User: How does a small protein get a grip on a mostly helical surface that mixes aromatic and aliphatic side chains with hydroxyls and charges? The target is a DUF2267 domain-containing protein from Streptomyces, and the binder is a 92-residue minibinder.

Target: MTVTTVTTTQDRATATTPGAGVDADGWPALIDAVRDAGQYPTRAEAERITRIVLSALGGHVTGEERVDLARALPAEAARVIASQIPATRPLTAAEFVDSVAARIEGATPATARWDVSSVLSVLPPRVGKDLVNRILAELPPGYALLFGLPELTRAA

Starting binder: MYELIINIFKSDESIDRIYDLIKEKLKELVKGDKNFELIVYKPPNGFIRRVTLKSESKEKLEEIKEKIEKFLKEKLGKELKYVIIEIHPEPQ

Predicted structure:
Amino acid sequence: MTVTTVTTTQDRATATTPGAGVDADGWPALIDAVRDAGQYPTRAEAERITRIVLSALGGHVTGEERVDLARALPAEAARVIASQIPATRPLTAAEFVDSVAARIEGATPATARWDVSSVLSVLPPRVGKDLVNRILAELPPGYALLFGLPELTRAA
Amino acid sequence: MYELIINIFKSDESIDRIYDLIKEKLKELVKGDKNFELIVYKPPNGFIRRVTLKSESKEKLEEIKEKIEKFLKEKLGKELKYVIIEIHPEPQ
Repeated sequence: MTVTTVTTTQDRATATTPGAGVDADGWPALIDAVRDAGQYPTRAEAERITRIVLSALGGHVTGEERVDLARALPAEAARVIASQIPATRPLTAAEFVDSVAARIEGATPATARWDVSSVLSVLPPRVGKDLVNRILAELPPGYALLFGLPELTRAA
Repeated sequence: MYELIINIFKSDESIDRIYDLIKEKLKELVKGDKNFELIVYKPPNGFIRRVTLKSESKEKLEEIKEKIEKFLKEKLGKELKYVIIEIHPEPQ
């Protein structure tokens, strides 16, 4: 095929991958969404928190899901995620929050939980809920709530 | 500057009832008092809510914390476990 249309930055040729990181303004929009979700006082703080949380996430996403995630996010987010060596053992959701807390001066488990959710919960509408569910399938219980999604197996 | 931060983490829509209860009680406790700035926030996604009360006086925030904790113990019972109340210095 055929997608010979790659030679120009004409928008029609690049429509083959919805959510692809060709949008040069995608990173600022992601940061703005995080700033709003977490109510951070400055854009710089929102960016710092986003980098810390995406960096931590990069240690837990592997395989095809890692590639798909990178394609669906702005290039800078993909770079932050790709800069991590995936852990051989995924942390529990609580350990994941604690690992983020360790990188934030003055954090407590509660404030770190807020920061993690403020970043991760903006991802499903941006990268697609199906991709997030595939990522969650490889993680311990509790991560769904960090992404702002109900647990798939919760009955009551 | 100090912040009284009330984080609410609950995995269903009843989180909004708890959030509204806390928001309205704090509005009552600080009504008309210029020593406090109340910030209420509900993100568009997720099962997290936050109410923040700012003041120059840590001591006044401690007094409010005691009052809100007493109120929530009476109103929430077992659901108090979903509410975490902390006082922090403002980050900046």

Expert: It has to cover nonpolar surface while finding partners for any polar groups it buries. The structures and binding outcomes here are all computer predictions, not measurements.

User: What does the first trial, E86Q with H88Y, do?

Expert: The variant is a much poorer predicted binder. On the binder's fourth strand, Glu86 hydrogen-bonds to the target's Thr108 and His88 rests against Thr111. With a neutral amide and a larger ring there, no reliable complex emerges, though either mutation could be responsible.

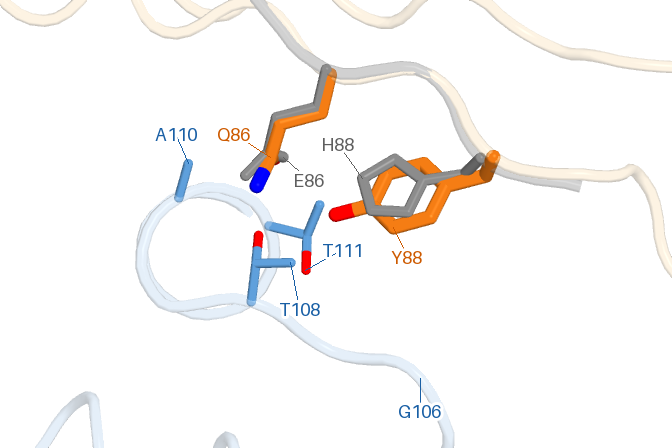
E86Q and H88Y laid onto the parent's pose near Thr108 and Thr111, with old side chains gray, new ones orange and target residues blue. Here and below, any dashes link polar atoms that lie close in one sampled model; a bond that most other predictions lack is treated as absent in the text.

User: What about F9Y with F47L?

Expert: This pair is predicted to bind far more weakly. In the parent sequence, Phe9 on the first strand lies against the target's Ala110 and Arg113, while Phe47, in a loop, covers Leu145, Gly148, Leu149 and Pro150. The variant has no dependable pose to compare.

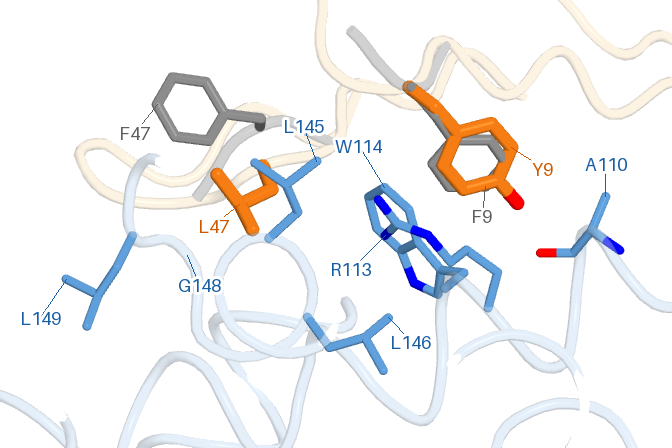
F9Y and F47L laid onto the parent's pose near target Ala110, Arg113, Leu145 and Leu149.

User: And F9Y alone?

Expert: It too is a far poorer predicted binder, with no settled pose. Tyrosine adds only a hydroxyl, which may lack room or a hydrogen-bond partner near the target's Ala110 and Arg113. Since this mutation suffices for a large loss, the previous trial says little about F47L.

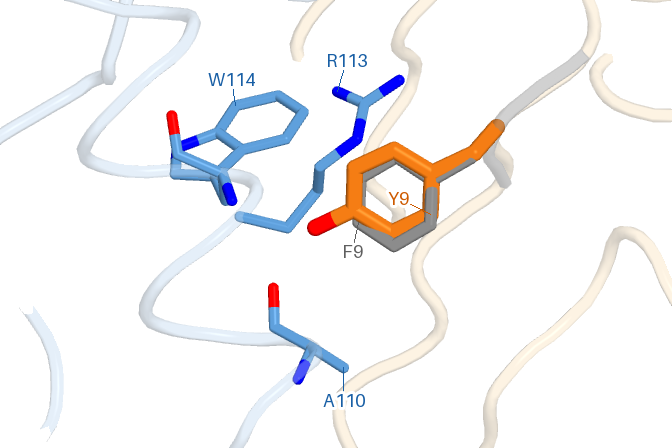
F9Y laid onto the parent's pose beside target Ala110, Arg113 and Trp114.

User: Suppose F9Y comes with Y41E.

Expert: Predicted binding is again much weaker, and the placement is uncertain. Tyr41, on the binder's second strand, hydrogen-bonds to the target backbone at Asp36 and Ala37 and touches Ala37, Gln39 and Trp114. Glutamate lacks both its ring and its donor hydroxyl, but F9Y obscures what that costs.

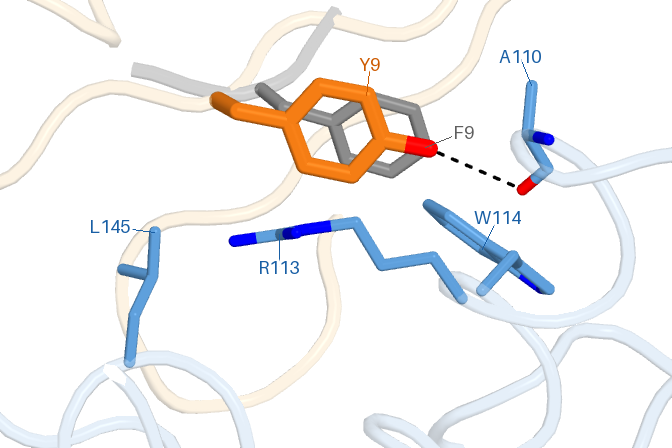
F9Y with target Ala110, Arg113, Trp114 and Leu145.

User: How do F9H and E86R fare?

Expert: They make a much poorer predicted binder, without a credible pose. Histidine puts a polar ring where Phe9 meets the target's Ala110 and Arg113, and arginine reverses the charge facing Thr108. Either could do harm.

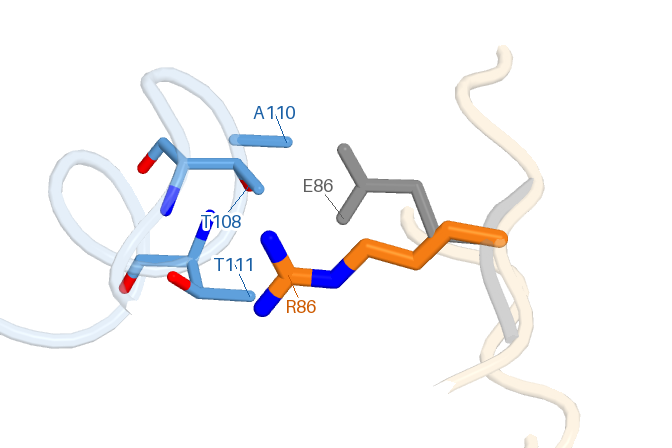
E86R laid onto the parent's pose near target Thr108, Ala110 and Thr111.

User: What happens with P43E and F47L, both in a binder loop?

Expert: The variant is predicted to bind far more weakly and finds no clear placement. Pro43 normally sits against the target's Trp114, and Phe47 against the patch around Leu145. Losing proline's rigidity or phenylalanine's broad face might explain it. The starting binder remains the parent sequence.

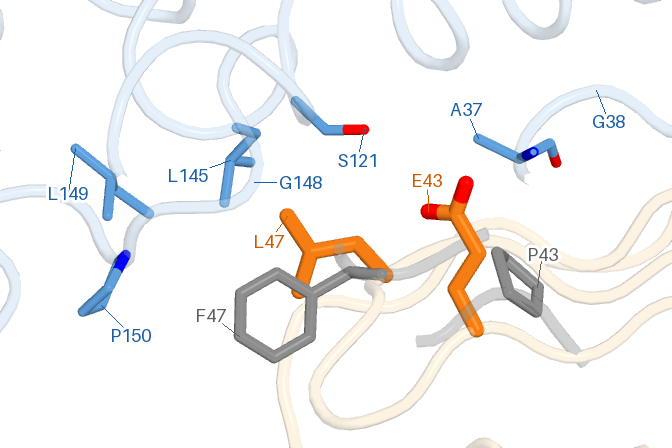
P43E and F47L laid onto the parent's pose near target Ala37, Leu145 and Pro150.

User: What does I48R do on the third strand?

Expert: It is predicted to bind far more tightly. Ile48 only packs against the target's Trp114 and Ser117. In a shifted pose, Arg48 keeps those contacts, hydrogen-bonds to Ser118, and bonds to the backbone at Ala37 and Trp114. Arginine probably suits this spot because its hydrocarbon stem can lie along the tryptophan while its tip donates hydrogen bonds. This variant becomes the parent sequence.

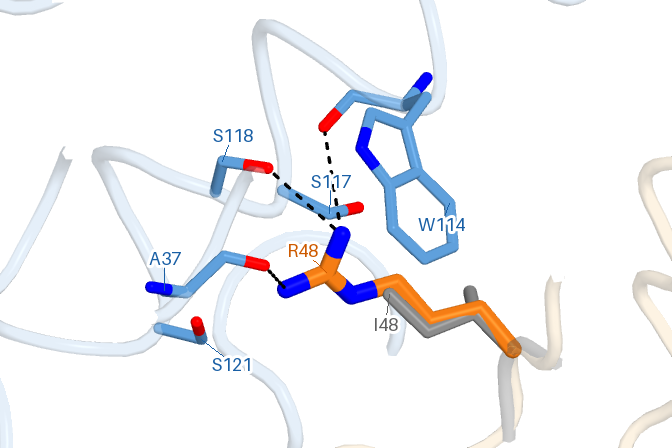
I48R, with the old binder laid onto the new pose, among target Ala37, Trp114, Ser117 and Ser118.

User: On that background, what about E86I?

Expert: The result is a much poorer predicted binder. Ile86 touches the target's Ala110 but cannot make glutamate's hydrogen bond to Thr108. The pose moves and the binder's Phe9 loses Ala110. New contacts, from Asn7 to the target's Trp114 and Arg48 to its Ser117, apparently do not compensate.

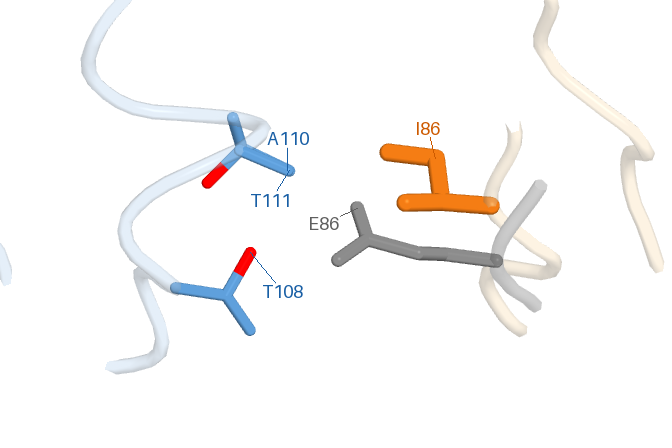
E86I beside target Thr108, Ala110 and Thr111.

User: And E86D, which keeps the charge?

Expert: It is also predicted to bind far more weakly. Asp86 still touches the target's Thr108, but the hydrogen bond is gone, probably because the side chain is one carbon shorter. The loss comes despite new backbone hydrogen bonds from the binder's Leu38 and Val40 to the target's Thr4 and Val6.

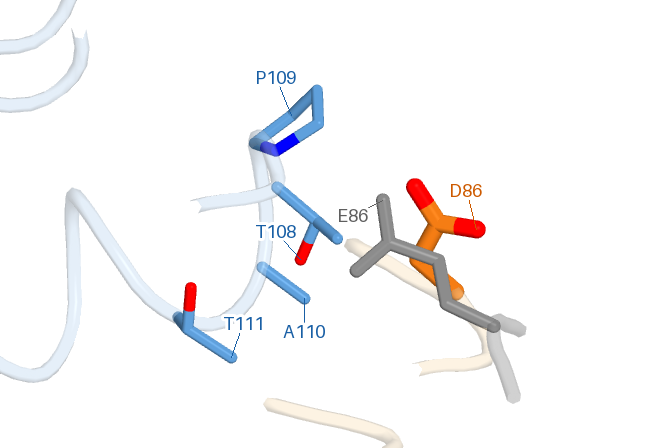
E86D beside target Thr108, Pro109 and Thr111.

User: What comes of Y41N with F47L?

Expert: A far poorer predicted binder, with no trustworthy pose. Asparagine may be too short to span the target's Asp36 backbone and Trp114 as Tyr41 does, and leucine offers Leu145 and Pro150 less surface than Phe47. The two effects cannot be separated.

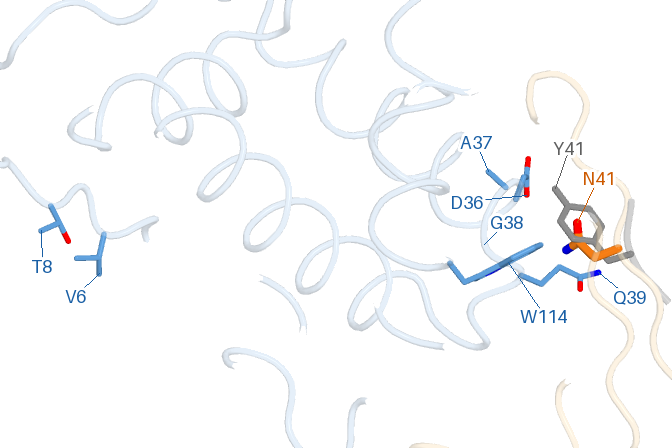
Y41N among target Asp36, Ala37, Gln39 and Trp114.

User: How about the loop mutations S11D and N45I?

Expert: Together they make a better predicted binder. Asp11 touches the target's Leu145, as serine does, and Ile45 just grazes Ser121, where asparagine has no lasting contact. These small differences do not explain the gain, and neither mutation can be credited alone. Both join I48R in the parent sequence.

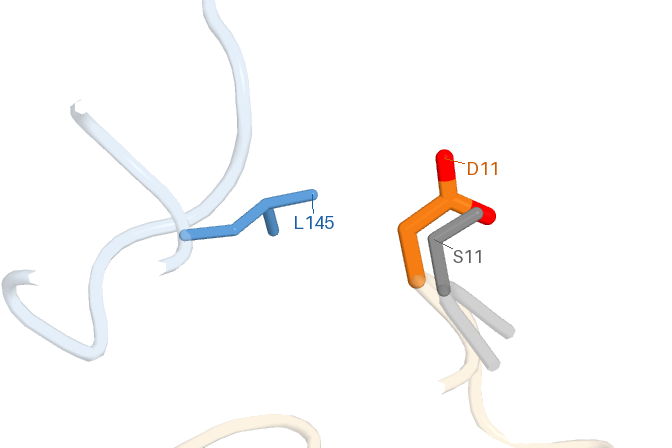
S11D beside target Leu145.

User: What does D11I do next?

Expert: It is predicted to bind much more weakly. Ile11 still meets the target's Leu145, but the pose shifts: the binder's Phe9 loses Trp114, and Tyr41 loses Ala37 and its bond to Asp36. Contacts appear instead at the target's N-terminus. A branched, nonpolar residue may reshape this loop enough to disturb the main interface.

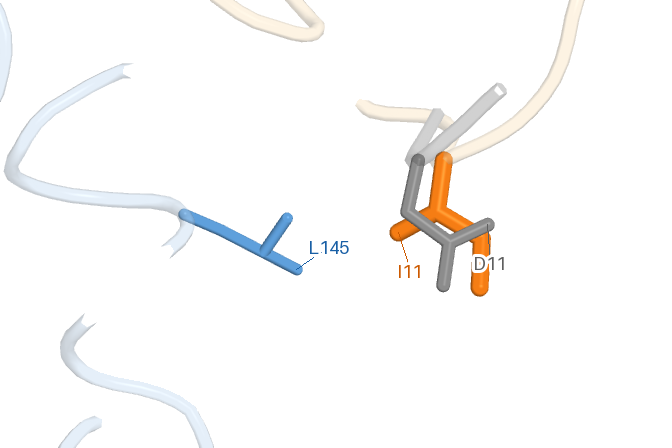
D11I beside target Leu145.

User: And D33L with R49E?

Expert: That variant is a much poorer predicted binder. Leu33 drops aspartate's faint contact with the target's Thr2, while Glu49 skims Trp114 as arginine does. Elsewhere, the binder's Asp11 gains Pro150 and Glu151, Phe47 trades Leu145 for Leu149, and Phe9 loses Ala110. The harm may be indirect, and its source is unresolved.

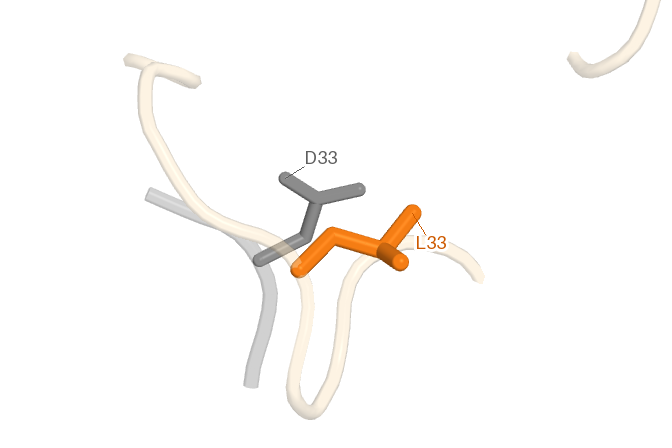
D33L, with the old binder laid onto the new pose and no target residue close enough to draw.

User: What about D33N by itself?

Expert: It is predicted to bind about as tightly as the parent sequence, which stays unchanged. The pose shifts and the marginal contact with the target's Thr2 lapses, suggesting that neither this contact nor the binder's charge here matters much.

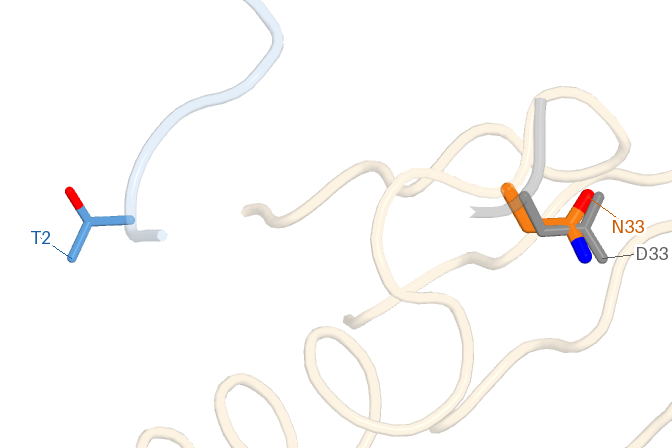
D33N near target Thr2.

User: How do V30I and R48L fare?

Expert: The pair is predicted to bind far more weakly, leaving no reliable pose. Val30, on the binder's first helix, only brushes the target's Thr2. Leucine cannot supply Arg48's hydrogen bonds to Ala37 and Ser118, making R48L the likelier cause, though it is not isolated.

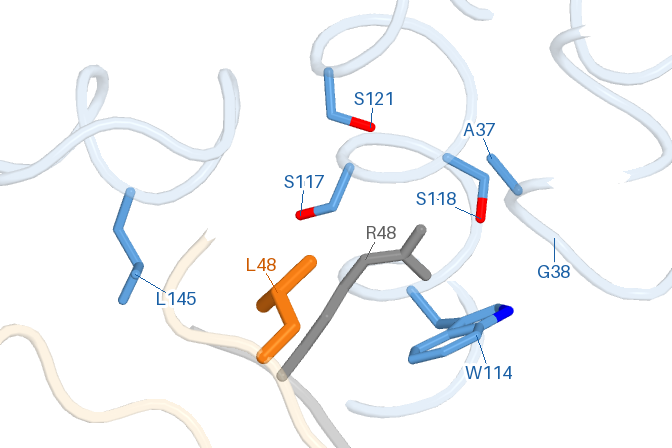
R48L among target Ala37, Trp114, Ser117 and Ser118.

User: What about E37D with R50Y?

Expert: They give a far poorer predicted binder whose placement is unclear. Glu37, on the binder's second strand, has no consistent target contact, whereas Arg50, on the third, lies against the target's Trp114. A stiff ring may fit there less well than a flexible chain, but E37D could also contribute.

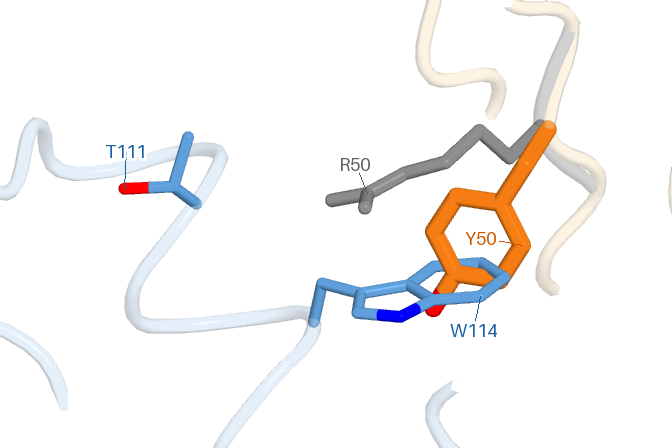
R50Y laid onto the parent's pose beside target Thr111 and Trp114.

User: And K42A with R48A?

Expert: This variant is predicted to bind more weakly. Binder loop position 42 stays clear of the target with either residue. Ala48 keeps only the target's Trp114, losing Ser117 and the bonds to Ala37 and Ser118, the probable cause. As the pose shifts, the binder's Ile45 settles against Ala37 and Trp114, perhaps making the loss smaller than with V30I and R48L.

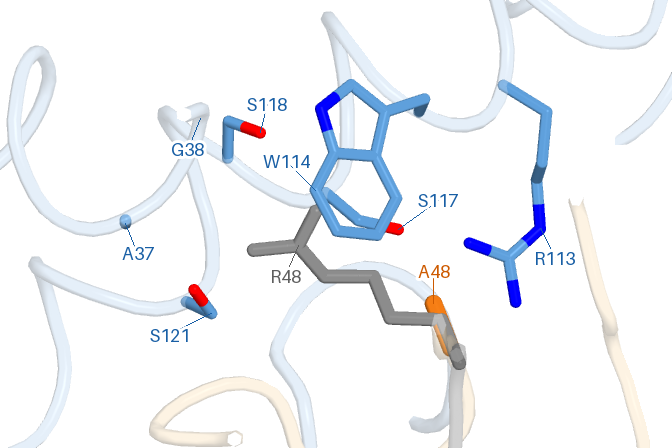
R48A among target Ala37, Trp114, Ser117 and Ser118.

User: Which design comes out best, and what does this target want?

Expert: The best carries I48R, S11D and N45I. It is a far better predicted binder than the start, and its modelled interface is confident.

Final binder: MYELIINIFKDDESIDRIYDLIKEKLKELVKGDKNFELIVYKPPIGFRRRVTLKSESKEKLEEIKEKIEKFLKEKLGKELKYVIIEIHPEPQ

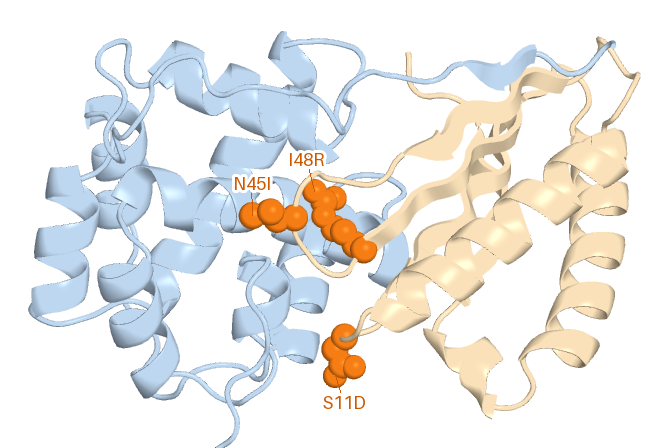
The whole final complex, with the target pale blue, the binder pale orange and side chains that differ from the start as orange spheres.

The predictions favor surrounding the target's Trp114 with the binder's Phe9, Tyr41, Pro43, Arg48 and Arg50, and securing that packing with hydrogen bonds. The clearest preferences are phenylalanine over tyrosine at 9, a long hydrogen-bond donor such as arginine at 48 to reach the target's Ala37 and Ser118, and glutamate at 86 to reach its Thr108. Aspartate at 11 is favored over isoleucine, and improves predicted binding when paired with Ile45.

Tyr41, Pro43, Phe47, Arg50 and His88 look worth keeping, although each is changed only alongside another mutation. Among them, Phe47 supplies a nonpolar face for the target's Leu145 and Pro150. Binder position 33 tolerates asparagine.

The predictions argue against adding a hydroxyl at 9, shortening the acid at 86, or putting aliphatic residues at 11, 48 or 86. Extra contacts with the target's N-terminus do not appear to make up for disturbing the main interface.